# Binding a Hyphomicrobiales nuclease with a helical minibinder

The target is a nuclease from Hyphomicrobiales, or possibly one domain of it. Its sequence is: MKNTARVFTGAVMAVLLAGAAQAGGDYVLLAHPEAVDGNTLIDDNGRLYRLHAIDAPDIGQQCLAADGAEYSCGEQARAALADMIDGILTCDLVKPDAPEHKEVRCHDFAGRDIGQLLISAGWALPDRSVGLDYVWEEMEAEARSLGLWQGRFVTPERWRAGARL

The starting design is a 79-residue minibinder: KKPTIKQLSALIDAVVDILYKLNKIEKALRKKGSKKSNKLADETLDIMIILAEIKLVLRAMKAQAEAAVAAGGKDDDAD

Backbone model:
Amino acid sequence: MKNTARVFTGAVMAVLLAGAAQAGGDYVLLAHPEAVDGNTLIDDNGRLYRLHAIDAPDIGQQCLAADGAEYSCGEQARAALADMIDGILTCDLVKPDAPEHKEVRCHDFAGRDIGQLLISAGWALPDRSVGLDYVWEEMEAEARSLGLWQGRFVTPERWRAGARL
Amino acid sequence: KKPTIKQLSALIDAVVDILYKLNKIEKALRKKGSKKSNKLADETLDIMIILAEIKLVLRAMKAQAEAAVAAGGKDDDAD
């Protein structure tokens, strides 16, 4: 099976120009992308797509469950993202991006925001450095002790800086 | 003659329903895993991509119609 990413700027862009609502304009359709961690998708050409405004535990990151047992929260977050990939994701390209990846907001067939679903399940945190997206979803996940909120964890940002439980 | 917000919503719902059904067919063909079934799955995926693009156009048209109504327009001025 071939995972296919297509950037559509031709005839579809022409039809959507009156909408201009897609400011910056471009999108990609990701057919069967793979989750490399809870934040990042890869297509079959090796291109990386990072979900905008969220921060999931890094692959290899450990957290504490409700009973205090260590568990691989990085792998759990990856698995949660993988479970949300069903067929084709419609991903708006968000600027600015980096040489290593495209920054995206992805929606499923029903129009549900994949980043929002991850936050609501407690497997990612909102990235406050880029805005106030997903504040309510985080508050609800924390109140319900979902995902990361089941126990203690270091934020992914602090984990990358060397912090450990 | 421009479609109404209600007509656009109905078209979007129909495309979503078709995409859901095609996704089930594509997954079933991949599960079989033969050369022929994988080729049919690839063709099914191509159709799904076209419909996903159509859905994007319909959503843009609906957003434009909704913006016109919010600015004081009426949904039926195109008809």

The site combines strands carrying Arg6, Phe8, Tyr27, Leu29 and Ile88 with loops carrying His32, Asp86 and Phe109. The binder's first helix meets the loops, and its second lies mainly against the strands. All structures and outcomes here are computed predictions that remain unverified by measurement. Each mutant is made from the current lead, initially the starting design, and compared with it.

1. The edit is leucine 19 to proline, in the first helix, where leucine rests against target Phe109. With proline engineered in, the target is predicted to find the binder a looser partner. No reliable bound arrangement emerges, probably because proline lacks a backbone amide hydrogen and disrupts the helix.

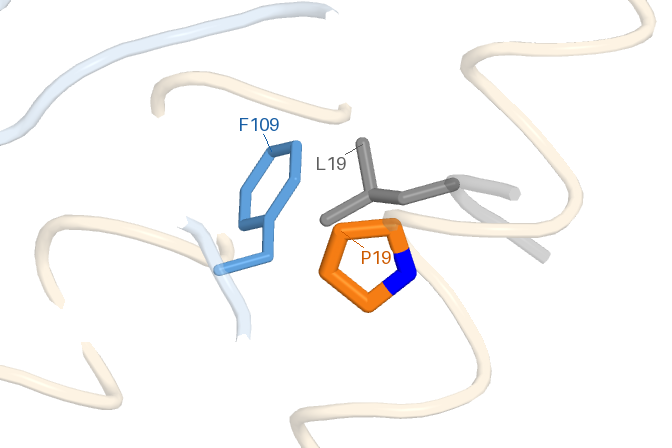
Leucine 19 to proline beside target Phe109, with the old side chain gray, the new one orange and the target's residues blue. Throughout, dashed lines are the polar contacts of just the one model drawn; the description keeps to bonds found in a majority of the models.

2. Two edits fall in the second helix: valine 57 to tyrosine and arginine 59 to methionine. The original residues only graze target Leu16 and Gly111, respectively. The computed binding call is essentially no change, and neither edit is kept. Tyr57 leans on target Leu17, while Met59 finds no lasting partner, suggesting that both positions are peripheral.

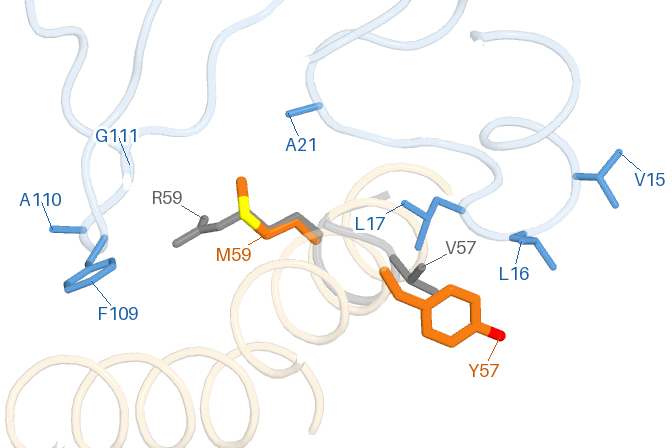
Valine 57 to tyrosine and arginine 59 to methionine, with target Leu16, Leu17 and Gly111.

3. This mutant changes isoleucine 49 to leucine, at a second-helix position touching target Ile88. Grafting it on improves the predicted grip, and the mutant becomes the current lead. Leu49 reaches target Leu29 as well as Ile88, and binder Glu53 gains a hydrogen bond to target Tyr27. Moving the branch one carbon outward seems to fit the same hydrophobic volume better to the strands.

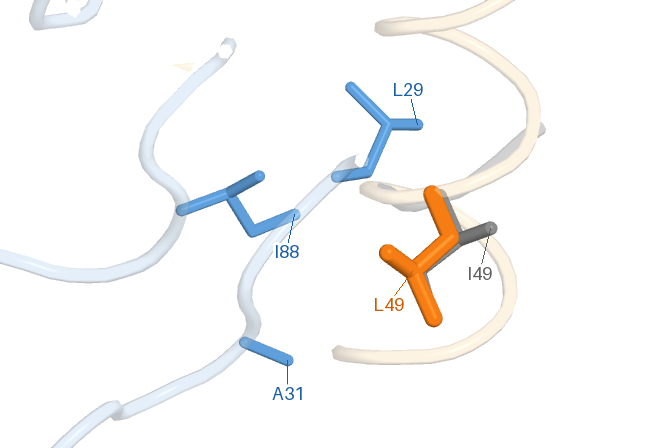
Isoleucine 49 to leucine near target Leu29, Ala31 and Ile88, with the old binder laid onto the new pose.

4. The edit is glutamate 26 to leucine, in the first helix. Glutamate both lies against target His32 and hydrogen-bonds to it. The modelled verdict is worsened binding. Leucine still touches the ring but cannot accept the bond, which probably explains the loss, even though binder Asn23 picks up its own bond to His32.

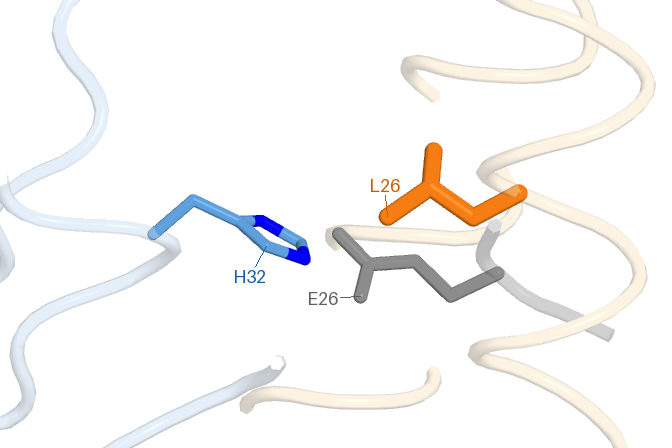
Glutamate 26 to leucine beside target His32.

5. Leucine 19 to valine is paired with glutamate 26 to asparagine, altering the residues that meet target Phe109 and His32. The target is expected to find this mutant a looser partner. Val19 stays on Phe109, but Asn26 hardly reaches His32. Nearby contacts also rearrange, with binder Tyr20 and Asn23 leaving Phe109 and binder Val15 joining it. Either shortened side chain could be responsible.

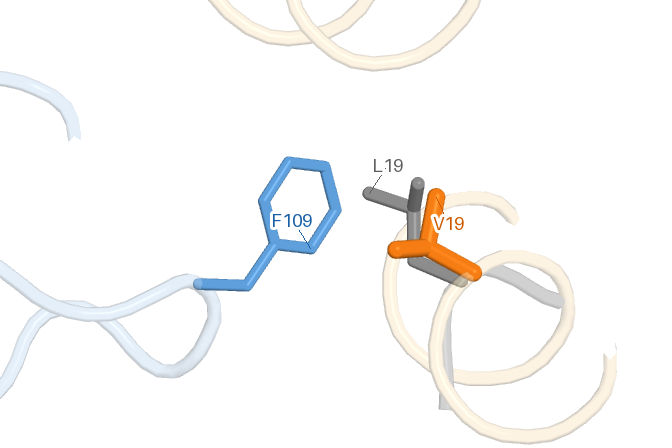
Leucine 19 to valine beside target Phe109, with the old binder laid onto the new pose.

6. Methionine 48 to isoleucine comes with leucine 49 to phenylalanine. In the second helix, Met48 touches target Ile88 and Phe109, and Leu49 touches target Leu29 and Ile88. The predicted binding call is a loss. Ile48 keeps the same partners, while Phe49 adds target Arg6 and Ala31. Wider contact need not mean better fit, although this pair does not show which edit is costly.

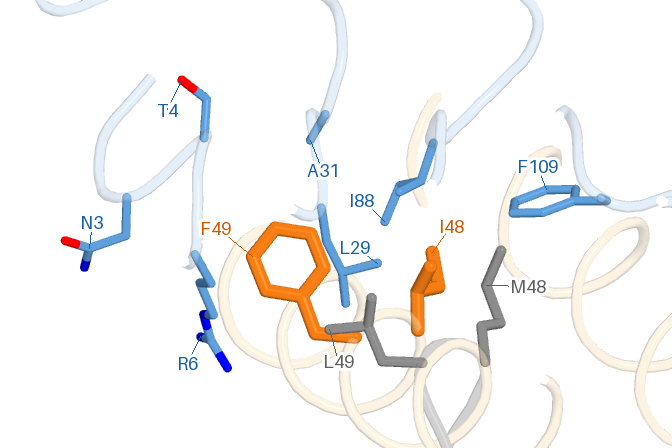
Methionine 48 to isoleucine and leucine 49 to phenylalanine, with target Arg6, Leu29, Ala31, Ile88 and Phe109.

7. The edit is isoleucine 50 to aspartate, at a second-helix position with no persistent target contact. Grafting it onto the current lead improves the modelled grip, and it is carried forward. Asp50 has no persistent partner in this mutant either, so the contacts do not explain the gain. Attraction to target Arg6 is one possibility.

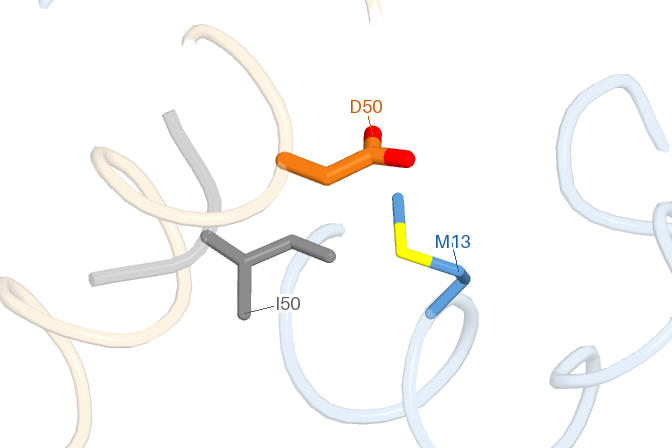
Isoleucine 50 to aspartate, with target Met13.

8. This mutant changes methionine 48 to histidine, where methionine now rests on target Ile88. The verdict on predicted binding is greatly worsened, and the binder cannot be placed with confidence. A rigid, polar ring is probably a poor substitute for a flexible, nonpolar chain against this hydrophobic patch.

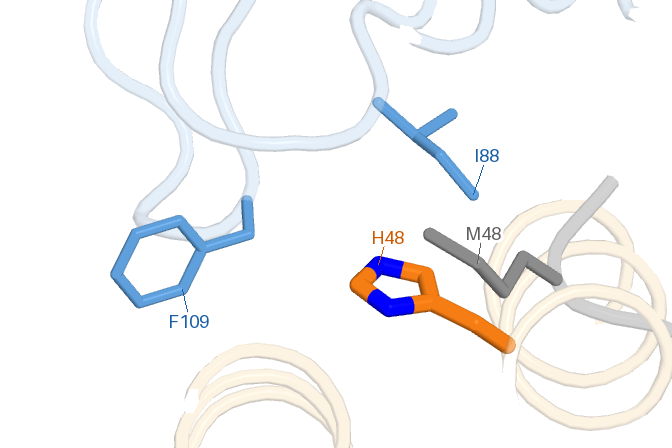
Methionine 48 to histidine, with target Ile88 and Phe109.

9. The edit is glutamate 53 to valine, in the second helix. Glutamate hydrogen-bonds to target Tyr27 and lies along target Leu29. With valine in place, the target is predicted to find the binder a far looser partner. Val53 gives up both contacts and touches target Phe8 instead. The position appears to need length and a polar tip, and valine is also less comfortable in a helix.

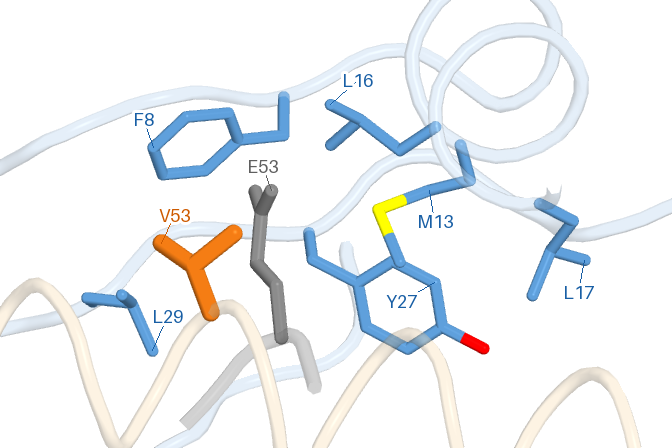
Glutamate 53 to valine, with target Phe8, Tyr27 and Leu29.

10. Tyrosine 20 to methionine accompanies valine 57 to isoleucine. Tyr20, in the first helix, sits against target Phe109, while Val57 has no stable contact. The computed call is a loss of binding. Met20 only brushes Phe109, and Ile57 meets target Met13 and Leu16. Lost aromatic packing may outweigh the new peripheral contact, but the two effects are not separated.

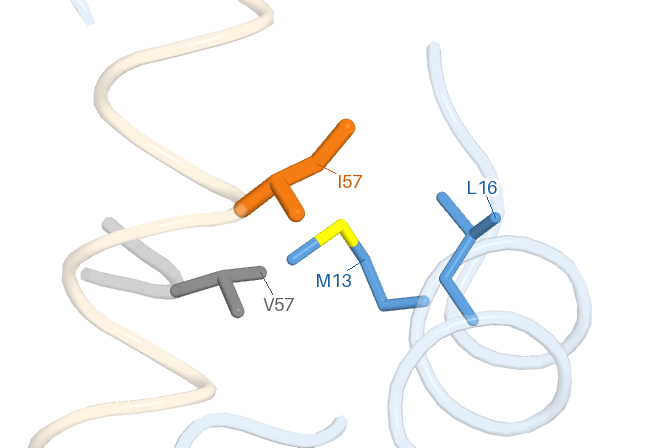
Valine 57 to isoleucine beside target Met13 and Leu16.

11. The edit is leucine 56 to phenylalanine, where the second helix meets target Tyr27 and Thr90. Grafting it on loosens the predicted grip. Phe56 touches the same residues, but the binder shifts on the target, suggesting that the ring is too bulky for the original arrangement.

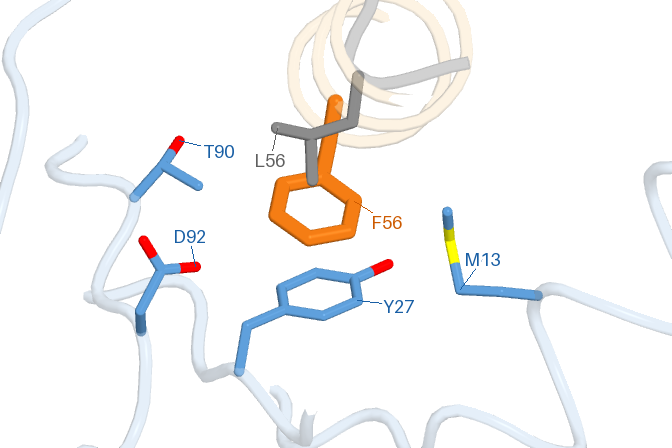
Leucine 56 to phenylalanine, with target Tyr27 and Thr90.

12. Leucine 19 to tyrosine is combined with leucine 56 to valine. Leu19 touches target Phe109, and Leu56 touches target Tyr27 and Thr90. The modelled verdict is improved binding, and both edits enter the current lead. Tyr19 lies against target Ile88 and Phe109 and hydrogen-bonds to the Ile88 backbone, while Val56 keeps only Tyr27. Among other adjustments, binder Tyr20 bonds to the backbone of target Ala110, binder Val15 and Ala52 close on Phe109, and binder Met48 leaves Ile88. Tyrosine's ring and hydroxyl offer a plausible explanation, but the gain belongs to the pair.

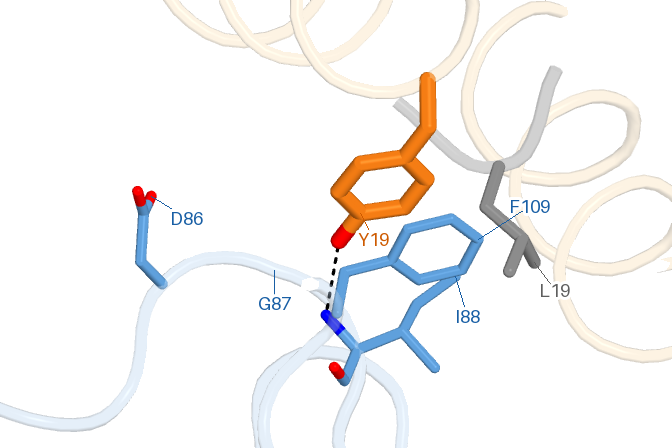
Leucine 19 to tyrosine, with target Asp86, Gly87, Ile88 and Phe109.

13. This mutant changes leucine 49 to asparagine, where leucine now spans target Arg6, Leu29 and Ile88. The target is expected to find it a looser partner. Asn49 retains only Ile88, and the binder moves. A polar amide probably pays for shedding water against this largely nonpolar surface.

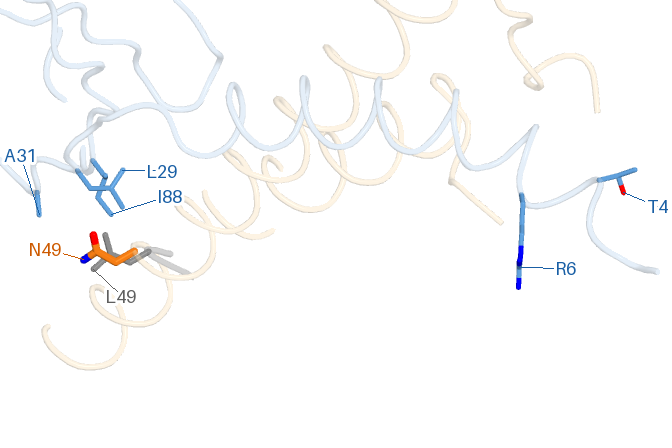
Leucine 49 to asparagine, with target Arg6, Leu29 and Ile88.

14. The edit is leucine 49 to phenylalanine, this time alone, starting from the same contacts with target Arg6, Leu29 and Ile88. The predicted binding call is a loss. Phe49 keeps those partners and adds target Thr4 and Ala31, but binder Leu45 comes off target His32. The ring may be accommodated at its neighbour's expense.

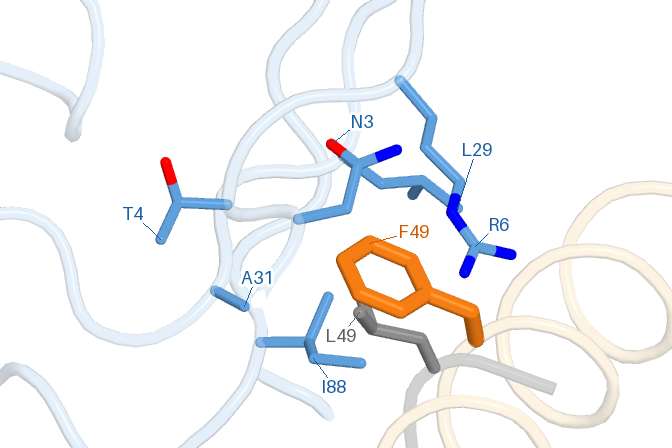
Leucine 49 to phenylalanine, with target Thr4, Arg6, Leu29, Ala31 and Ile88.

15. Glutamate 26 to aspartate shortens the side chain that rests on target His32 and hydrogen-bonds to it. The computed verdict is worsened binding. Asp26 keeps the charge and the bond but loses the packing. Since leucine keeps only the packing and also falls short, glutamate's advantage seems to lie in supplying both.

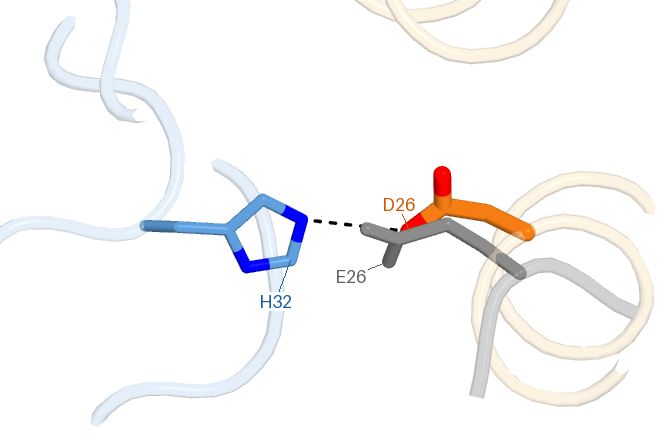
Glutamate 26 to aspartate beside target His32.

The best design overall is mutant 12, which carries Tyr19, Leu49, Asp50 and Val56. Its interface is modelled with confidence, and it is predicted to bind far better than the starting design. Its sequence is: KKPTIKQLSALIDAVVDIYYKLNKIEKALRKKGSKKSNKLADETLDIMLDLAEIKVVLRAMKAQAEAAVAAGGKDDDAD

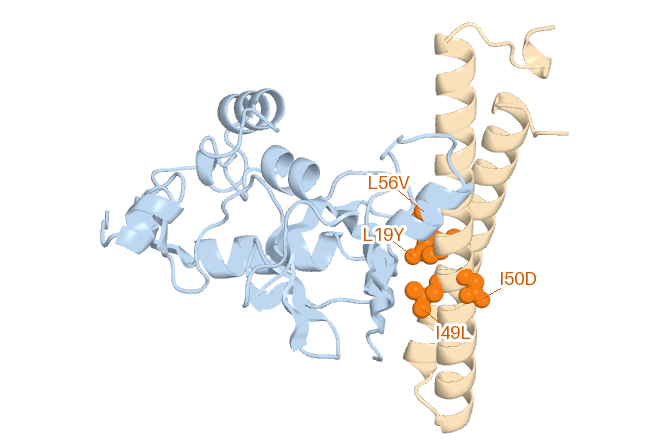
The final complex, with the target pale blue, the binder pale orange and the side chains that differ from the start as orange spheres.

Along the first helix, the predictions favor aromatic side chains around target Phe109, with tyrosines at binder positions 19 and 20 that also bond to the target backbone, although the evidence for each comes from paired edits. Position 26 prefers glutamate against target His32. Binder Asn23 and Lys27 engage target Asp86 but are not varied.

Along the second helix, they favor leucine at 49 over target Leu29 and Ile88, methionine at 48, and a modest aliphatic residue at 56 against target Tyr27. Acids are preferred at 50 and 53, which in the final model join binder Asp46 in salt bridges to target Arg6. The choices predicted to weaken binding are proline at 19, a shorter or nonpolar residue at 26, histidine at 48, asparagine at 49, valine at 53, and phenylalanine at 49 or 56.